Engineer: The target is an RNase H type-1 domain-containing protein from Gossypium, with this sequence: MIHWNPPPSNWVKMNVDTGFSTAKQLATSGFVIKNEEGLILGSGFRVHNLVTTTTVAEAITTLHGLQFAYDMGFSQIILESNSKLTIKNLTFPGGDYSETRSVTWNTKVWVGSLSGCRFKFTTRKGNSVVHALEEKGLMTLEDYFWVEDASMEAKELADADRRFQQPS

The starting minibinder is: MISRERLERILAENRELIEEYERMYAERGSRIGPPGMSLEEYMREVARRPFSEEKLRRIIRVARRLVERARAQ

Backbone model:
Amino acid sequence: MIHWNPPPSNWVKMNVDTGFSTAKQLATSGFVIKNEEGLILGSGFRVHNLVTTTTVAEAITTLHGLQFAYDMGFSQIILESNSKLTIKNLTFPGGDYSETRSVTWNTKVWVGSLSGCRFKFTTRKGNSVVHALEEKGLMTLEDYFWVEDASMEAKELADADRRFQQPS
Amino acid sequence: MISRERLERILAENRELIEEYERMYAERGSRIGPPGMSLEEYMREVARRPFSEEKLRRIIRVARRLVERARAQ
């Protein structure tokens, strides 16, 4: 049973997800930032043209997620992704010599601007809120961002995650 | 919650950004906040919430990023 888990106090958790449309030749990134109570502090989605592989799209999503969290004013971030390769490239010491190398390098530079940053793998079940956001991005094909809000579908899923994390 | 005077100062300090943002998105509507709500309308709504000054700074940062991205394309 894998579900979304809140971050420690004074950290935020950022979940990211990527959608890819072969038919439309584009990718989307979804982002959600939650506090230790599971409340949404910010969310959104971005559309990326000229991205030809899911591997690159997933790496770009992580970079843009950190940028969004930084723009929102957060400096202690746990970033969760369902991309094992992206997480490996950011956490293992062996270097990234693949097509994502420049994106991985830029992401590590952005980490240097933060007070704390950790990367974690999660499954799709642990990433349902942000999956809804990237799907909305594929439908609308425009960037959208919210402060302490999200789409209706994402808010419903976030409420479900919060109920699961509040055993009494 | 910020005072009306403080809100109007924040809007005035960022008037050029708000105007450029709204010009860039005039045909398709705002990309920040609910569809159909302009950037200024969204900022005024958020101003009525707790911790509104921090939230307004966040909205301004996101709007600036969107304007910069649109200029680069």

Analyst: All structures and binding effects here come from computation, not measurement.

Engineer: The first design makes the binder substitution R69T, in helix 3. R69 lies against the target's R46. What happens?

Analyst: Predicted binding is greatly improved, and this design becomes the reference. T69 only grazes R46, and the binder's V62 gains contact with the target's F68. A short, neutral side chain probably relieves repulsion between the positive charges.

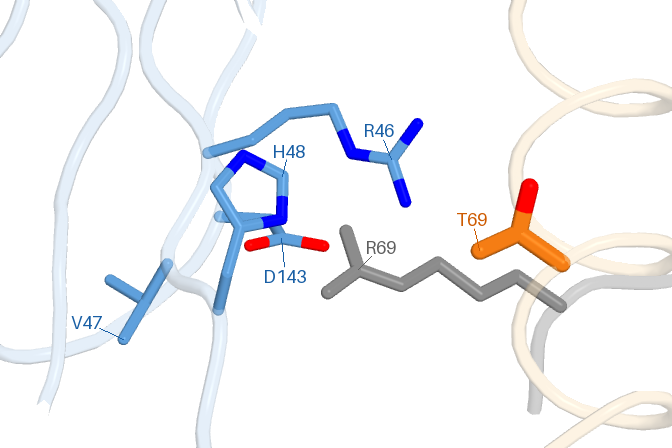
R69T near the target's R46, V47, H48 and D143, with the old side chain gray, the new one orange and target residues blue. Throughout, dashed lines are the polar contacts of just the one model drawn; the text goes by what most predictions agree on, which may be fewer bonds.

Engineer: What about G33V/E54Y? The backbone of loop residue G33 hydrogen-bonds to the target's Y144, and E54 in helix 3 brushes the target's M72.

Analyst: The pair is predicted to bind far worse, so the reference stays. No reliable bound structure emerges. Valine may not fit a backbone shape that glycine allows, but E54Y could also be responsible.

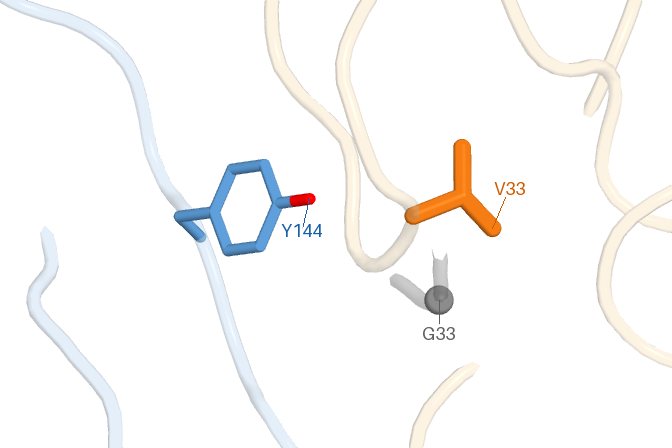
G33V beside the target's Y144.

Engineer: Take P34L/R58E. P34, in the loop, skims the target's Y144. R58, in helix 3, hydrogen-bonds to the target's M72 backbone, rests on M72, F74 and V147, and forms a salt bridge with E148.

Analyst: These substitutions are predicted to diminish binding sharply and are dropped. The binder has no dependable placement. Reversing the charge beside E148 is a plausible cause, though losing the rigid proline may matter too.

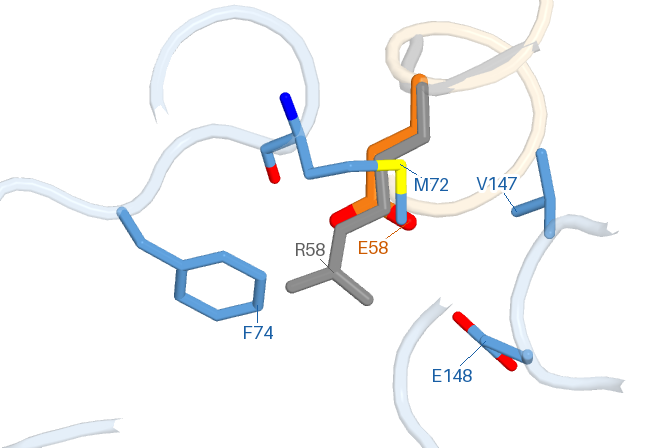
R58E laid onto the reference pose, with the target's M72, F74, V147 and E148.

Engineer: And K55N/L66Q, both in helix 3? K55 touches the target's V147 and E148, while L66 sits on its F145.

Analyst: Predicted binding is improved, making this the reference. N55 keeps both contacts and hydrogen-bonds to E148, and Q66 stays on F145. The binder's loop also engages further: R31 meets Y144, I32 meets F145, and G33 makes a backbone hydrogen bond with F145. This pair alone cannot show which substitution helps.

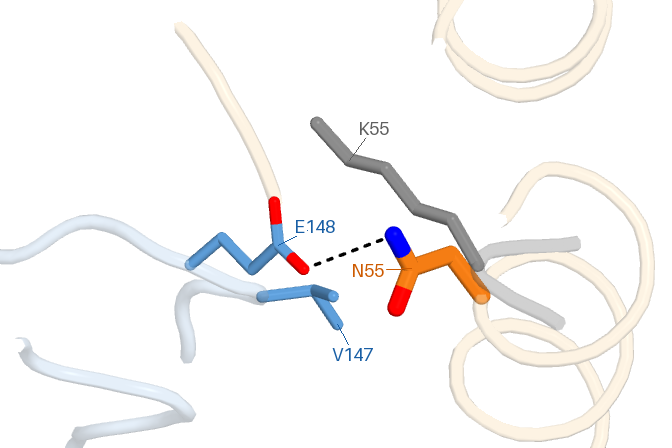
K55N with the target's V147 and E148.

Engineer: How does F51Y fare? This loop phenylalanine has only a glancing contact with the target's E148.

Analyst: It is predicted to be deleterious and is not kept. Y51 hardly touches E148 either, while the binder's R31 loses its salt bridge with the target's E142, and G33 its hydrogen bond to Y144. The local contacts do not explain why an added hydroxyl has these effects.

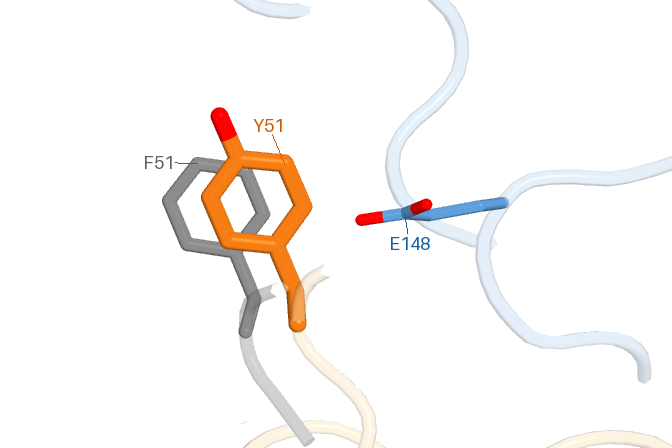
F51Y near the target's E148.

Engineer: Consider N55K/T69R. N55 contacts the target's V147 and hydrogen-bonds to its E148, and T69 lightly touches its R46.

Analyst: Predicted binding is greatly reduced, and the reference stands. The binder shifts: K55 retains E148 but not V147, R69 pairs with the target's D71, and R31 loses E142. Given the isolated R69T result, arginine at 69 is the likelier culprit, despite its new salt bridge.

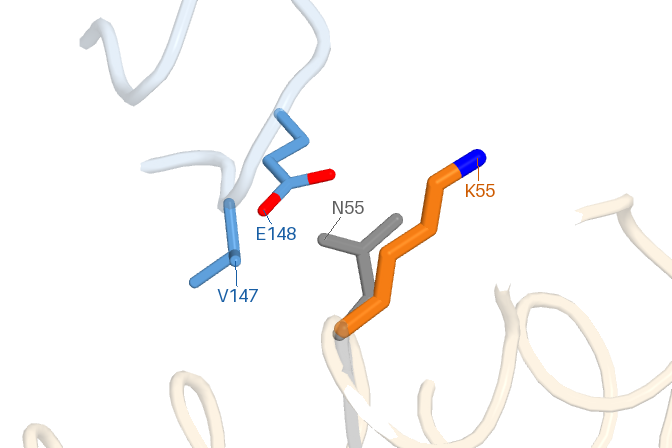
N55K with the target's V147 and E148, the old binder laid onto the new pose.

Engineer: What of N55Y/I59N? N55 has those same partners, and I59 in helix 3 also leans on the target's V147.

Analyst: This design is predicted to bind much worse and is set aside. Its bound structure is too uncertain to read. Tyrosine may crowd the site, or polar asparagine may be a poor partner for the hydrophobic V147.

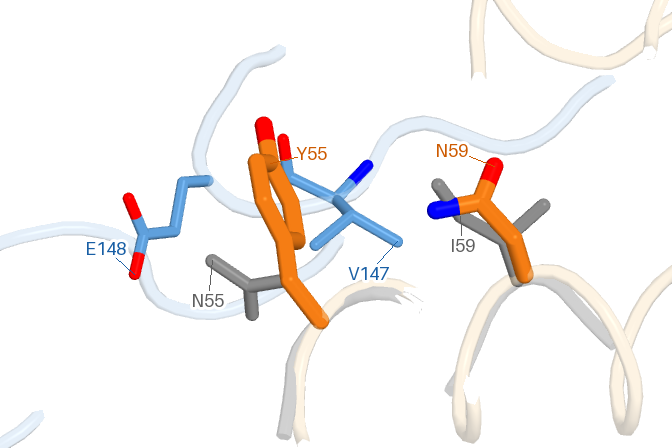
N55Y/I59N laid onto the reference pose, with the target's V147 and E148.

Engineer: Next is R31H/I59L. R31 touches the target's E142, D143 and Y144, with a salt bridge to E142 and a backbone hydrogen bond to F145. I59 rests on V147.

Analyst: Predicted binding is essentially unchanged, so the reference remains. H31 still touches E142 and Y144, with a backbone hydrogen bond to E142 in place of the salt bridge. L59 lies on F145. Both seem to find workable alternatives, although opposite effects could be cancelling.

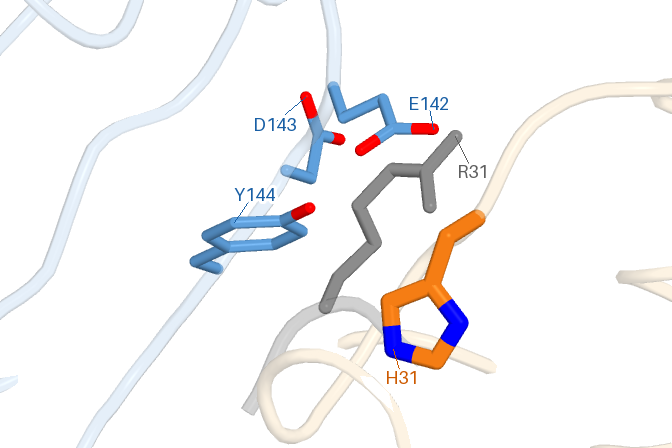
R31H with the target's E142, D143 and Y144, the old binder laid onto the new pose.

Engineer: How about S30I/R58K? Loop residue S30 grazes the target's Y144. R58 hydrogen-bonds to the target's M72 backbone and lies against M72, F74 and V147.

Analyst: The combination is predicted to be strongly deleterious and is discarded. No trustworthy pose results. Lysine keeps the charge but lacks arginine's flat, hydrogen-bonding guanidinium group, which may be needed here. S30I could equally be disturbing the loop.

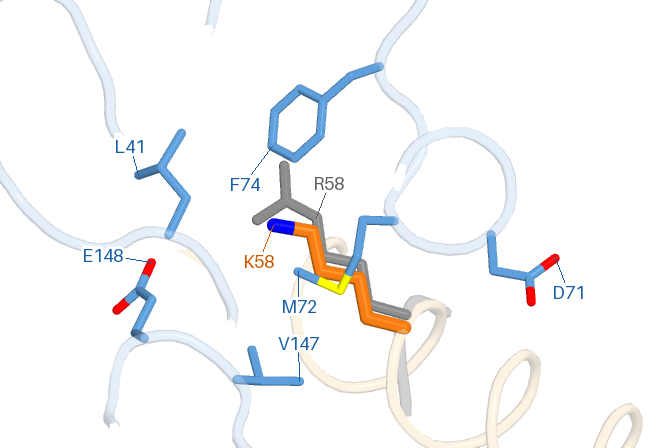
R58K laid onto the reference pose, with the target's L41, D71, M72, F74, V147 and E148.

Engineer: What does P35R do? This loop proline only brushes the target's Y144.

Analyst: It is predicted to be neutral and is not adopted. R35 forms a salt bridge with the target's E142, lies against Y144 and makes a backbone hydrogen bond to it. The cost of ordering a flexible side chain may offset these gains.

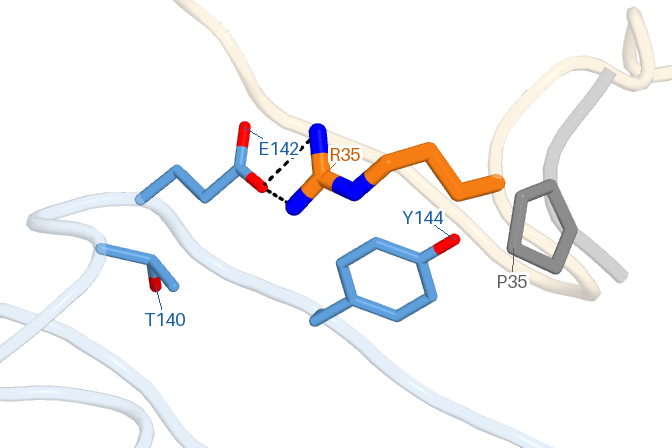
P35R with the target's T140, E142 and Y144.

Engineer: And R31I/P35M? R31 pairs with the target's E142, touches D143 and Y144, and bonds to the F145 backbone. P35 skims Y144.

Analyst: Predicted binding is much reduced, so neither is kept. I31 retains D143 and the backbone bond but loses E142 and Y144, while M35 settles on Y144. Since position 35 tolerates arginine, I suspect the isoleucine, which offers no polar group to an acidic patch.

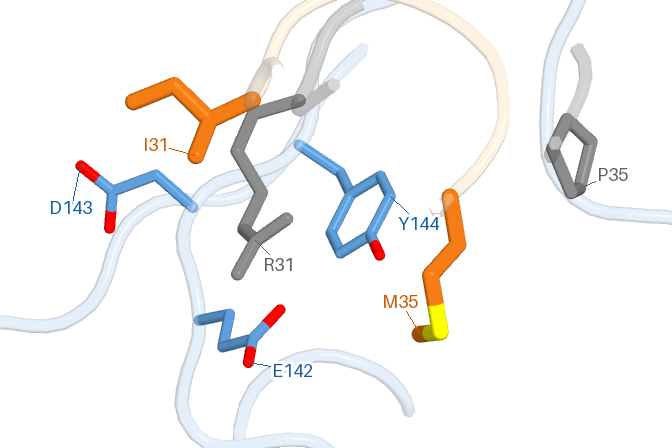
R31I/P35M with the target's E142, D143 and Y144.

Engineer: Q66L restores the starting residue where glutamine lies on the target's F145. What is the effect?

Analyst: The reversal is predicted to diminish binding, so Q66 stays. L66 scarcely reaches F145, and the binder's R31 and I32 lose their packing on Y144 and F145, respectively. Those contacts arrived with K55N/L66Q, suggesting that glutamine helps seat the loop and contributes to that earlier gain.

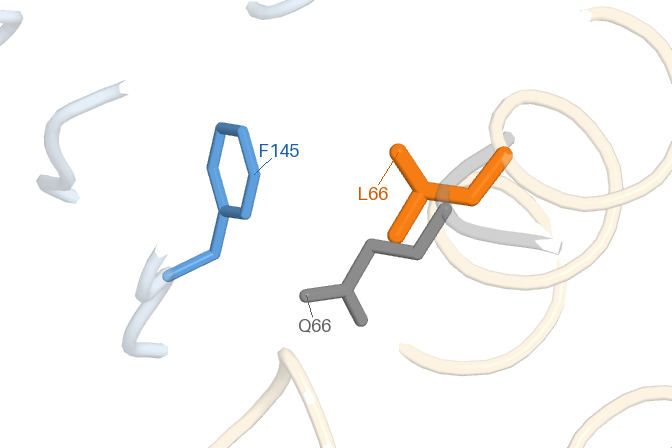
Q66L beside the target's F145.

Engineer: Take I59L/R65Q. I59 touches the target's V147, and R65 in helix 3 forms a salt bridge with its D71.

Analyst: The design is predicted to bind far worse, leaving the reference in place. L59 still touches V147, and Q65 touches D71 without the salt bridge. I59L is tolerated alongside R31H, so the lost charge at 65 is the more probable cause.

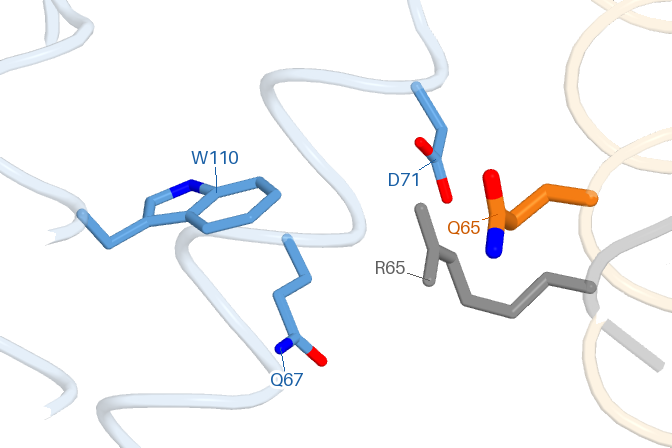
R65Q with the target's Q67, D71 and W110.

Engineer: What about P35G, again replacing the proline that grazes the target's Y144?

Analyst: Predicted binding is about the same, and proline is retained. G35 has similarly little contact with Y144, while contacts elsewhere are both gained and lost. With arginine and glycine each tolerated, this side chain seems to matter little.

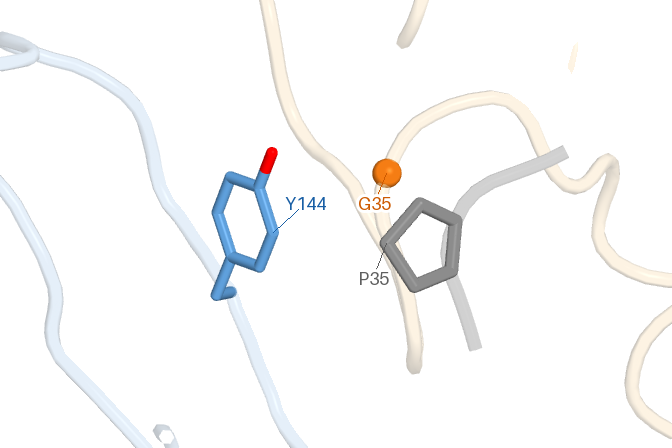
P35G near the target's Y144.

Engineer: Consider E22K/N55K. E22, in helix 1, has no persistent target contact. N55 touches the target's V147 and hydrogen-bonds to its E148.

Analyst: Together they are predicted to boost binding, and this becomes the reference. K55 touches V147 and E148, while K22 makes no lasting contact. The binder's R31 adds a backbone hydrogen bond with D143, I32 reaches V147, and R58 regains its salt bridge with E148. Extra positive charge may suit this acidic surface, but neither substitution is isolated.

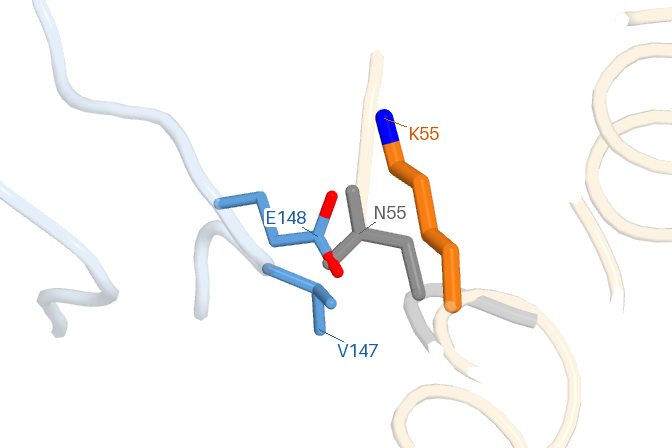
N55K with the target's V147 and E148.

Engineer: How does R31K/K55L fare? R31 pairs with the target's E142, lies on Y144 and bonds to the D143 and F145 backbones. K55 touches V147 and E148.

Analyst: Predicted binding is sharply reduced, and both are dropped. K31 keeps these contacts except the D143 bond. L55 touches only E148, and the binder's I32 also loses V147. Leucine may be a poor neighbor for E148, or lysine an imperfect stand-in at 31.

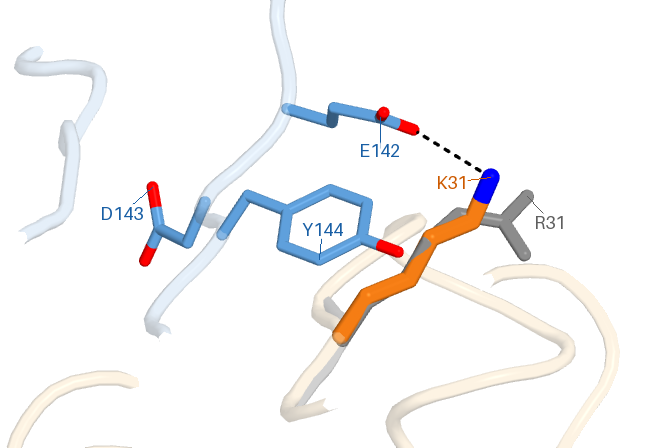
R31K with the target's E142, D143 and Y144.

Engineer: And G29N/R61I? Loop residue G29 brushes the target's E142 and D143. R61, in helix 3, rests on the target's D71 and hydrogen-bonds to its backbone.

Analyst: This pair is predicted to be highly deleterious and is not kept. N29 lies against E142, and I61 touches D71 but cannot make that hydrogen bond. The missing bond or charge may be responsible, as may the loss of glycine's flexibility.

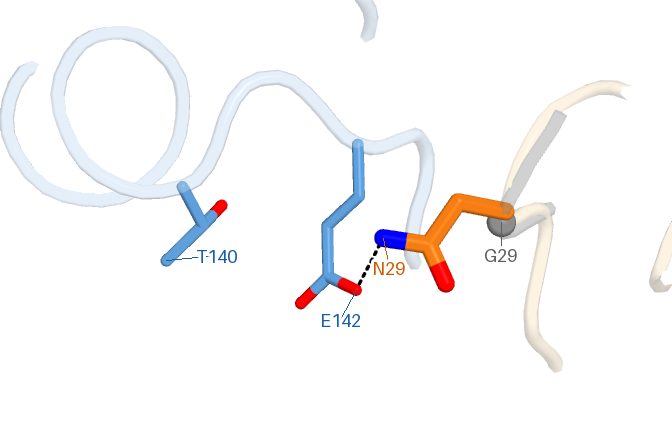
G29N with the target's T140 and E142.

Engineer: Which design is best overall?

Analyst: The one from E22K/N55K, which is predicted to bind far better than the start and has a confidently modelled interface. Position 55 is back to lysine, so the net change is E22K/L66Q/R69T: MISRERLERILAENRELIEEYKRMYAERGSRIGPPGMSLEEYMREVARRPFSEEKLRRIIRVARRQVETARAQ

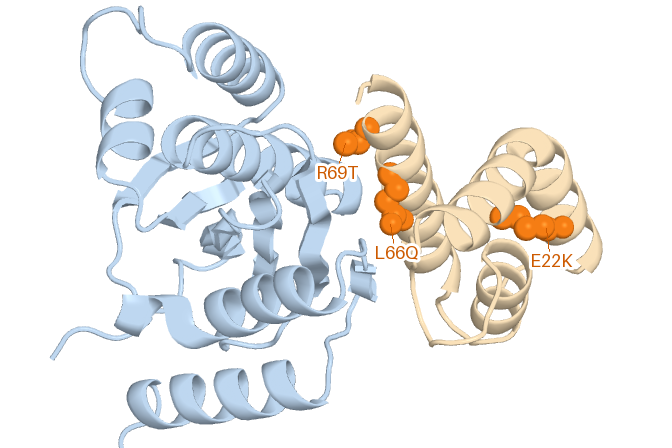
The final complex, with the target pale blue, the binder pale orange and side chains that differ from the start as orange spheres.

Engineer: What does this target want from a binder?

Analyst: The predictions favor a loop at binder positions 31 to 33 that makes backbone hydrogen bonds along the target's D143 to F145. Position 31 suits arginine, or possibly histidine, beside E142, with hydrophobic I32 on F145 and V147 and glycine retained at 33.

In helix 3, they favor hydrophobic residues at 59 and 62 against the target's V147, F145 and F68. Arginines flank these: R58 at the target's M72 and E148, and R61 and R65 at its D71. Lysine or asparagine suits 55. Much of this evidence comes from paired substitutions, and I32 and V62 are supported only by their contacts. The clearest preferences are glutamine over leucine at 66, against F145, and short, neutral threonine at 69, beside the target's R46.

The predictions argue against arginine at 69 and tyrosine at 51 and, less certainly, against replacing the helix 3 interface arginines or placing hydrophobic residues at 31 or 55. Added contacts alone, as with arginine at 35, need not improve predicted binding.